User: The target is the probable Fe(2+)-trafficking protein from Gammaproteobacteria.

Target sequence: MSRMVFCKKLQKELPALAFQTWPGELGKRVFENISAEAWGQWVNHQTMLINEYRLNPMEQKSKDLIISEMEKFLFGEGSEPPADFVPEGDPNDPLSQEY

Starting nanobody, numbered sequentially along the chain: QVQLVESGGGLVQAGGSLRLSCAVSGRITSNMIMGWFRQAPGKEREFVATINWIFGDTLYADSVKGRFTISRDTAKNMVFLQMNSLKIEDTALYYCAVLGLVRVGSGGTYSLQPYWGQGTQVTVSS

Backbone model:
Amino acid sequence: MSRMVFCKKLQKELPALAFQTWPGELGKRVFENISAEAWGQWVNHQTMLINEYRLNPMEQKSKDLIISEMEKFLFGEGSEPPADFVPEGDPNDPLSQEY
Amino acid sequence: QVQLVESGGGLVQAGGSLRLSCAVSGRITSNMIMGWFRQAPGKEREFVATINWIFGDTLYADSVKGRFTISRDTAKNMVFLQMNSLKIEDTALYYCAVLGLVRVGSGGTYSLQPYWGQGTQVTVSS
């Protein structure tokens, strides 16, 4: 029986994440307030962002964009993306899927 | 199928070091969170460390911060836990874990599901 959380993204009681998926205060907020289902939706969105913007996950600008988009996607908050961030590449190249 | 095989456990004196390895085989999603958990006799399984497969970001339990280091080798599909300055309290069965995305129901919903290895025993003696 999974732990239940009132998911702030989906606005109902749903199974929670089994463990924290992101570091820091944002990660703790996600763990306490976001269902496993909503996190999965975010992961699909994250994949689209990585592909569309050709993000290098190891670069800090890429991580900053992901953090900002995560807050916005899950909570409706977040900051603007870095002002000099420029998308590049083919946005239609998915990384993978498993449903 | 995803399979996780831990190795590297053993008996070590307090203050010593061990390195645990976890080999991951089978179909792996690109959006994995991998980690190490442990269960001491008579206690619940507890979080030790996780690593985000894509971004490399790590998270540690307070009890091991500064002493343990999680790392990954994406080419070999392996995760490691370097354990330094071991204490008697670190004695436990250590599990490798993966959160994989799983579709639930017919309406296109998903959840993350944990997959666990069988564990490798770490015993720290005085």
């Amino acid at each position: 029986m999974s732990r239940m959380v009132f998911c702030k993204k989906l606005q109902k009681e749903l199974p929670a994440l089994a463990f924290q998926t992101w570091p820091g205060e944002l990660g703790k907020r996600v763990f306490e307030n976001i269902s496993a289902e909503a996190w999965g939706q975010w992961v699909n969105h994250q994949t689209m962002l990585i592909n569309e913007y050709r993000l290098n996950p190891m670069e800090q600008k890429s991580k900053d964009l992901i953090i900002s988009e995560m807050e916005k996607f899950l909570f409706g908050e977040g900051s603007e993306p870095p002002a000099d961030f420029v998308p590049e590449g083919d946005p239609n190249d998915p990384l993978s899927q498993e449903y | 199928q995803v399979q996780l095989v831990e190795s590297g456990g053993g008996l070590v004196q307090a203050g010593g070091s061990l390195r645990l390895s976890c080999a991951v085989s089978g179909r792996i999603t690109s959006n994995m969170i991998m980690g190490w958990f442990r269960q001491a006799p008579g206690k619940e399984r507890e979080f030790v460390a996780t690593i985000n497969w894509i971004f490399g970001d790590t998270l540690y339990a307070d009890s091991v911060k500064g002493r343990f280091t999680i790392s990954r080798d994406t080419a070999k599909n392996m995760v490691f836990l370097q354990m330094n300055s071991l204490k008697i309290e670190d004695t436990a069965l250590y599990y490798c874990a993966v959160l994989g995305l799983v579709r639930v129901g017919s309406g296109g919903t998903y959840s993350l599901q944990p997959y666990w290895g069988q564990g490798t025993q770490v015993t720290v003696s005085s």

Reply: None of these binders has been made or tested, so every structure and binding effect here is a prediction.

User: The first candidate is T50V, in the binder's CDR2, where the threonine rests against the target's F19. What happens to binding?

Reply: Predicted binding decreases, and the model finds no reliable way to place the binder. Valine has nearly the same shape but lacks the hydroxyl, so that group may matter, though the contacts do not show why. T50 stays.

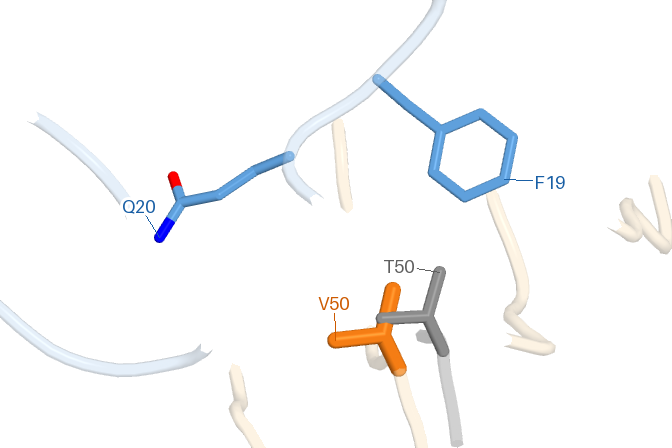
T50V near the target's F19 and Q20, with the old side chain gray, the new one orange and target residues blue. Dashes in these pictures mark polar contacts in a single prediction; some don't hold up in repeat predictions, and the text doesn't count them.

User: Also in CDR2, I54 touches the target's P57. Can you predict the effect of I54L on complex formation?

Reply: Complex formation is predicted to be favoured. Leucine meets the same proline, so no new partner explains the gain; moving the branch farther from the backbone may give a more comfortable hydrophobic fit. I54L is carried forward.

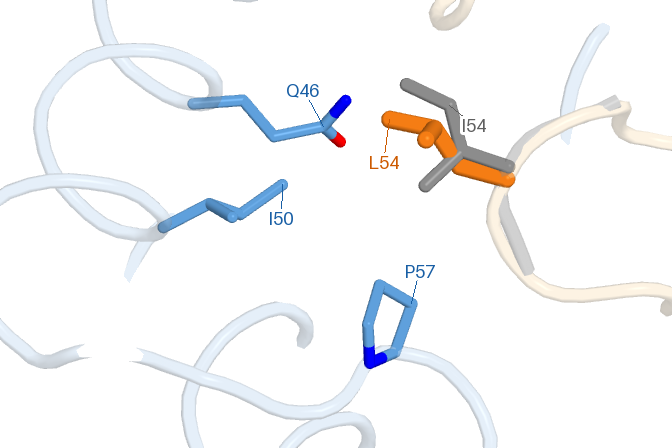
I54L with the target's Q46, I50 and P57.

User: In CDR3, L101 lies against G40 in a target helix. How does L101P fare compared with the best design so far?

Reply: It fares far worse in the prediction. The proline touches the target's V43 instead, and the binder shifts. Its N31 gains a hydrogen bond to the target's Q46 but leaves V43, while its F55 loses both its packing on Q46 and its backbone hydrogen bond to the target's K63. Proline restricts the backbone and may reshape CDR3. L101 stays.

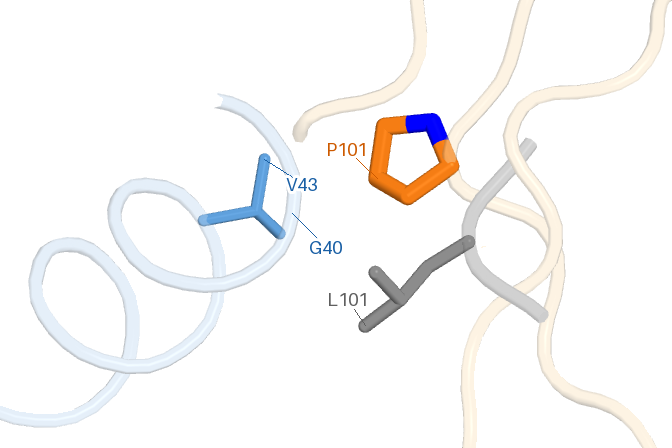
L101P with the target's G40 and V43.

User: M32, in CDR1, has no consistent contact with the target. Is binding enhanced by M32A?

Reply: No, predicted binding is greatly diminished. Alanine makes no consistent contact either, yet the binder's F55 again loses its packing on the target's Q46 and its backbone hydrogen bond to K63. The effect seems indirect: methionine's bulk may support the binding loops. M32 is kept.

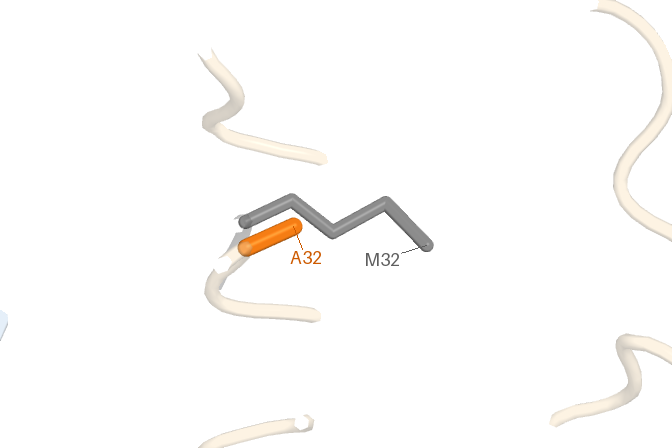
M32A, with no target residue close enough to be drawn.

User: Back at the binder's T50, which sits against the target's F19, is T50D a gain or a loss for binding?

Reply: A predicted loss. Aspartate only grazes the target's F19 and Q20, the binder shifts, and its P114 comes away from the target's A18. A carboxylate is probably a poor replacement for a small neutral group beside an aromatic ring. The substitution is dropped.

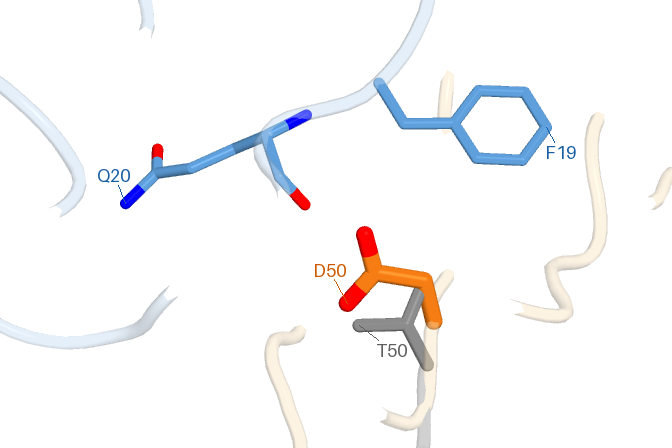
T50D with the target's F19 and Q20.

User: T50K puts lysine in place of that same threonine next to the target's F19. Is binding lower or higher?

Reply: It is predicted to be much lower, and no dependable bound arrangement emerges. With no contacts to read, I can only infer that a long, charged chain is hard to accommodate here. Threonine remains.

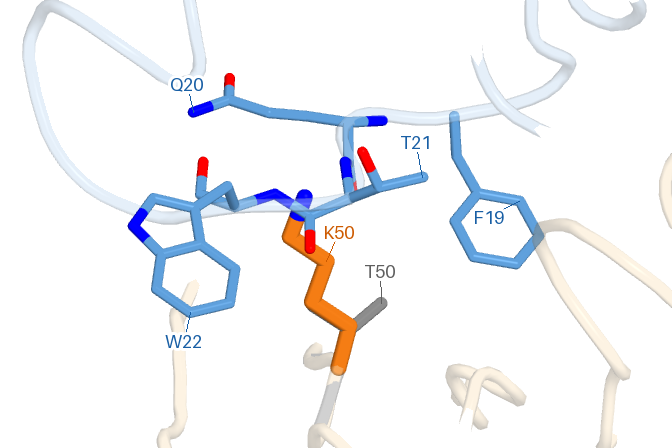
T50K laid onto the earlier design's pose, with the target's F19, Q20, T21 and W22.

User: Suppose the threonine beside the target's F19 becomes arginine, T50R. What happens to binding?

Reply: Modelled binding decreases. Arginine packs against the target's F19 and T21 and hydrogen bonds to the backbone of Q20 and T21. However, the binder's D57 loses its salt bridge to the target's K63, and its P114 loses the target's A18. The local additions apparently fail to repay the disruption elsewhere, so T50 stays.

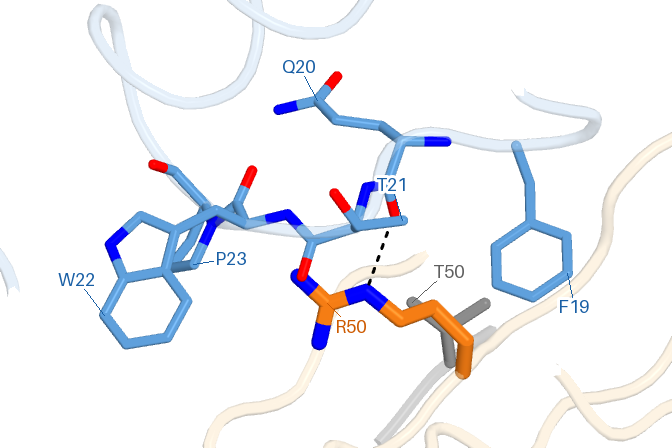
T50R with the target's F19, Q20, T21, W22 and P23.

User: The binder's F55, in CDR2, nestles among the target's W22, Q46, P57, K63 and I66, with a backbone hydrogen bond to K63. What does F55V do to complex formation?

Reply: Complex formation is predicted to be strongly disfavoured, and the binder's placement becomes uncertain. Valine is hydrophobic but probably cannot span the pocket as the broad, flat ring does. F55 is retained.

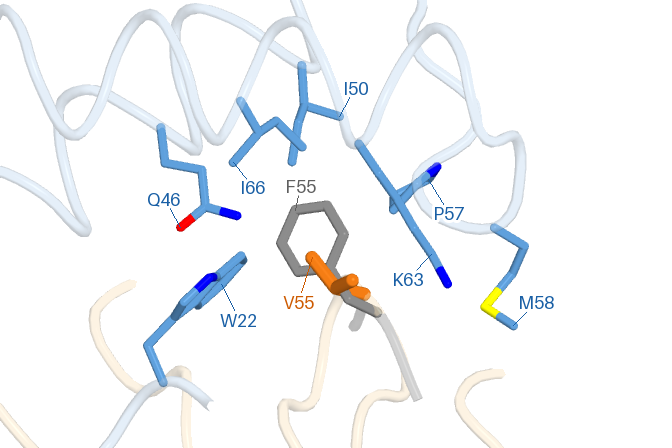
F55V with the target's W22, Q46, I50, P57, M58, K63 and I66.

User: F55L puts leucine where that ring meets the target's W22 and the rest of the pocket. How does it fare against the best design so far?

Reply: It is predicted to fare far worse, again without a trustworthy complex. Leucine is larger than valine, but the pocket seems to need more than a greasy side chain. The phenylalanine stays.

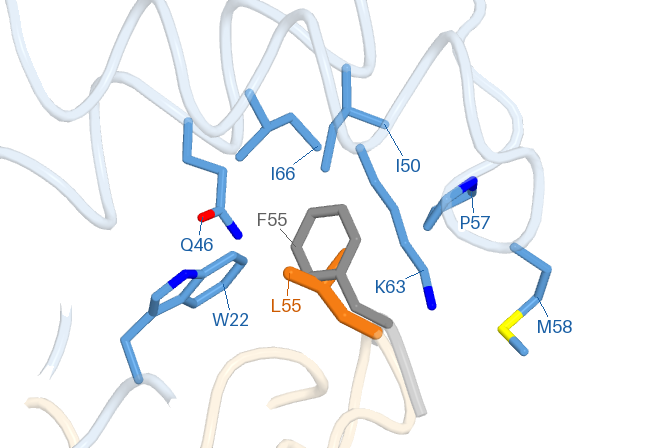
F55L with the target's W22, Q46, I50, P57, M58, K63 and I66.

User: The binder's D57, in CDR2, touches the target's P23 and forms a salt bridge with K63. Is binding enhanced by D57L?

Reply: Yes, predicted binding is enhanced, even without the salt bridge. Leucine packs against the target's W22, P23 and K63, and the binder's N52 gains a hydrogen bond to the backbone of the target's T21. Tryptophan, proline and the hydrocarbon stem of lysine offer a nonpolar surface, and covering it with a well-fitting side chain is probably worth more than the charge pair. D57L joins I54L.

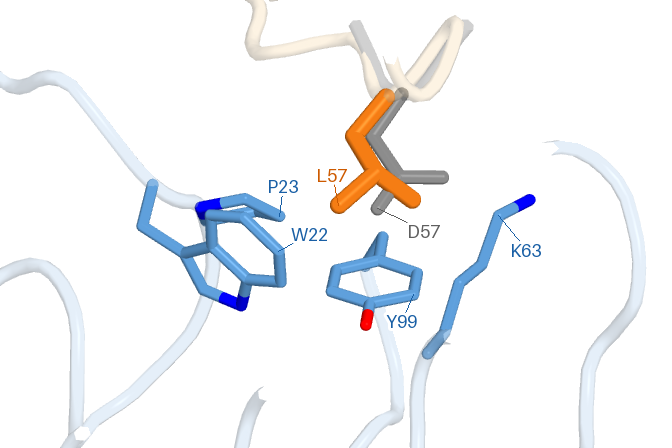
D57L with the target's W22, P23, K63 and Y99.

User: With L57 in the binder, F55 still occupies the pocket between the target's W22 and I66. Is F55L a gain or a loss on this background?

Reply: A large predicted loss, with no convincing placement of the binder. The new leucine nearby does not appear to compensate for the missing ring. F55 stays.

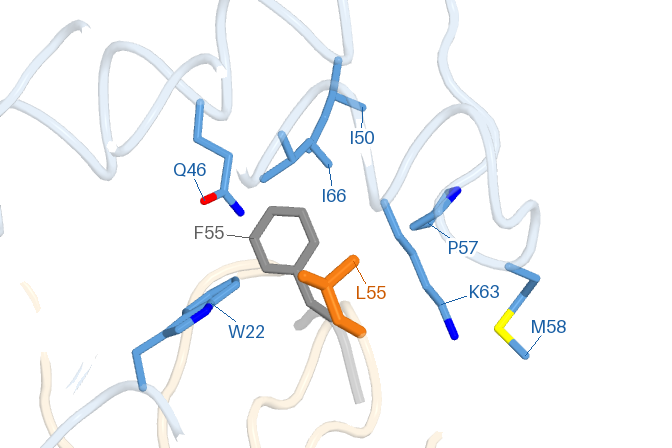
F55L with the target's W22, Q46, I50, P57, M58, K63 and I66.

User: F55M replaces the same ring, which touches the target's W22, Q46, P57, K63 and I66. Is binding lower or higher?

Reply: Much lower, by the prediction. Methionine keeps the backbone hydrogen bond to K63 and all those partners except Q46. The binder shifts, losing the bond from its N52 to the target's T21 and the contact of its A97 with the target's F19. A flexible chain can reach the pocket walls but probably braces the complex less well than a rigid ring. It is not kept.

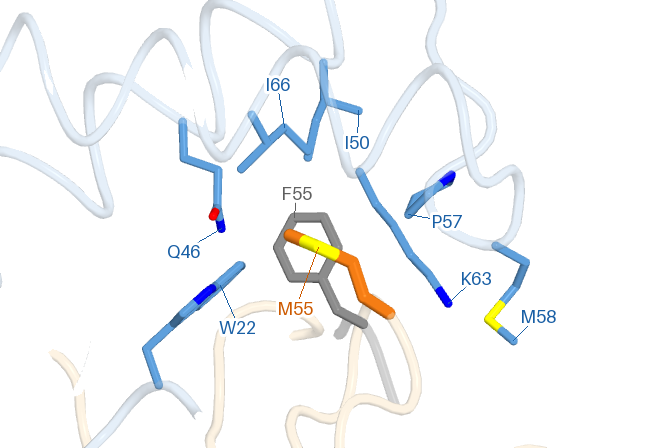
F55M with the target's W22, Q46, I50, P57, M58, K63 and I66.

User: The binder's L57 lies against the target's W22, P23 and K63. What happens to binding with L57Y?

Reply: Predicted binding decreases. Tyrosine touches the same residues, but elsewhere the binder's N52 loses its bond to the target's T21, its F55 stops packing on K63, and its A97 leaves the target's F19. The larger ring may crowd a spot that leucine fits, so L57 stays.

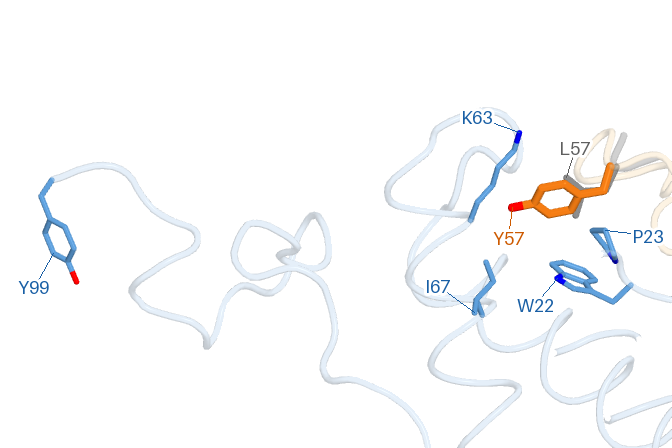
L57Y with the target's W22, P23, K63, I67 and Y99.

User: What would you predict for complex formation with F55K, which replaces the binder's ring in the pocket lined by the target's W22, P57 and I66?

Reply: It is predicted to be strongly disfavoured, and no credible complex emerges. Lysine gives up the ring and would bring a positive charge into a largely nonpolar pocket beside the target's K63; either could be costly. F55 remains.

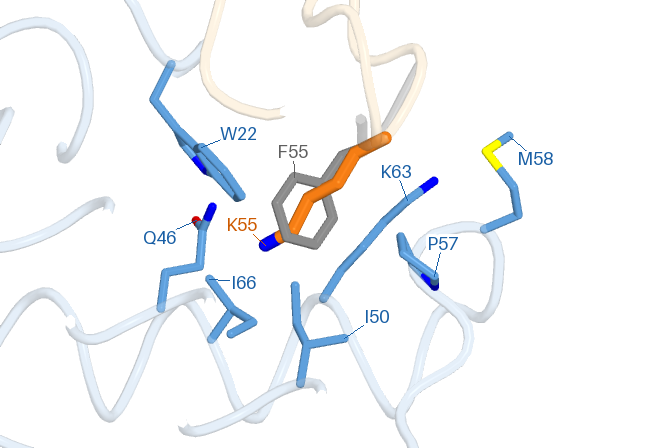
F55K laid onto the earlier design's pose, with the target's W22, Q46, I50, P57, M58, K63 and I66.

User: In CDR3, P114 rests on the target's A18. How does P114L fare against the best design so far?

Reply: It is predicted to fare far better. Leucine itself only brushes the target's A18 and F19, but the binder shifts and CDR1 engages the target's C-terminal tail. The binder's G26 and S30 form backbone-to-backbone hydrogen bonds with the target's Y99 and L95, respectively, and its T29 packs on the target's S96. In exchange, the binder's N52, A97 and Y110 lose their contacts with the target's T21, F19 and N44.

Removing proline's constraint may let the binder settle differently, though the local contacts do not explain such a distant gain. P114L is carried forward.

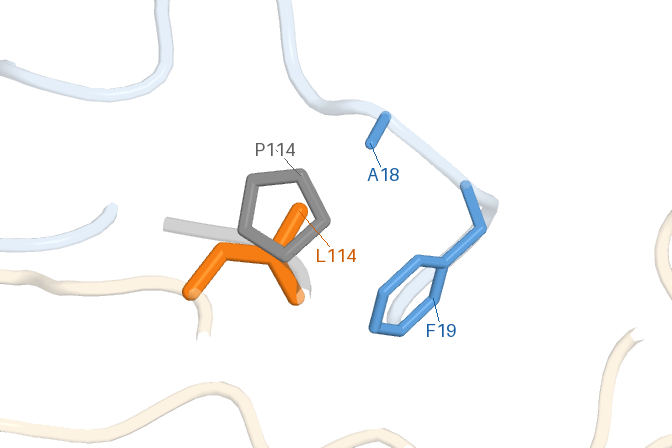
P114L with the target's A18 and F19.

User: In this design, the binder's F55 still packs against the target's W22, Q46, P57, K63 and I66. Is binding enhanced by F55N?

Reply: No, it is predicted to be greatly diminished, and the model cannot place the binder with confidence. A small polar amide probably leaves the pocket underfilled, and the added tail contacts do not seem enough to offset that. F55 stays.

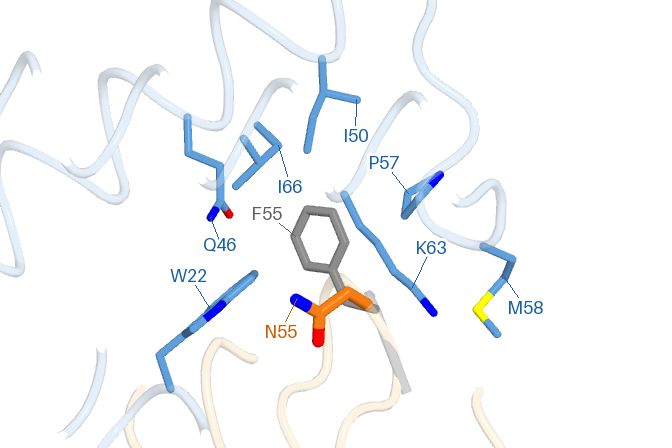
F55N laid onto the earlier design's pose, with the target's W22, Q46, I50, P57, M58, K63 and I66.

User: Which design is best overall, and what does this target want from a binder?

Reply: The best design carries I54L, D57L and P114L. Its predicted binding is far better than that of the starting nanobody, and its interface is modelled with confidence.

Final sequence: QVQLVESGGGLVQAGGSLRLSCAVSGRITSNMIMGWFRQAPGKEREFVATINWLFGLTLYADSVKGRFTISRDTAKNMVFLQMNSLKIEDTALYYCAVLGLVRVGSGGTYSLQLYWGQGTQVTVSS

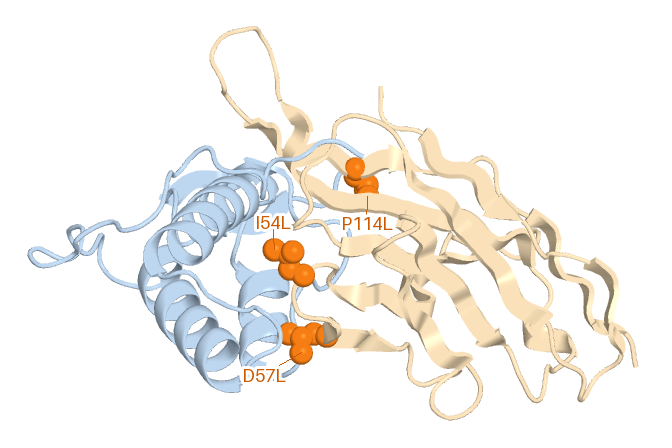
The whole final complex, with the target pale blue, the binder pale orange and the side chains that differ from the start as orange spheres.

The predictions favour a hydrophobic CDR2 anchored by the ring of F55, in the pocket formed by the target's W22, Q46, P57, K63 and I66. Beside it, leucine is preferred at binder position 54, against the target's P57, and at binder position 57, where it outperforms both aspartate and tyrosine. The target's F19 is surrounded by the binder's I33, F37, T50 and L99, with small, neutral threonine the best residue tried at 50.

In CDR3, L101 and L112 cover the target helix from A36 to N44, and leucine is favoured over proline at both 101 and 114. In CDR1, N31 hydrogen bonds to the target's T47 and the backbone of V43. That loop also holds the target's tail through the backbone bonds of G26 and S30, a salt bridge from R27 to the target's E98, and packing of I28 and M32 on the target's Y99.

The predictions argue against aliphatic, polar or charged replacements for F55, valine or a charged residue at 50, and trimming M32 to alanine. They favour substitutions that suit the whole interface, since extra local contacts can come at the expense of others farther away.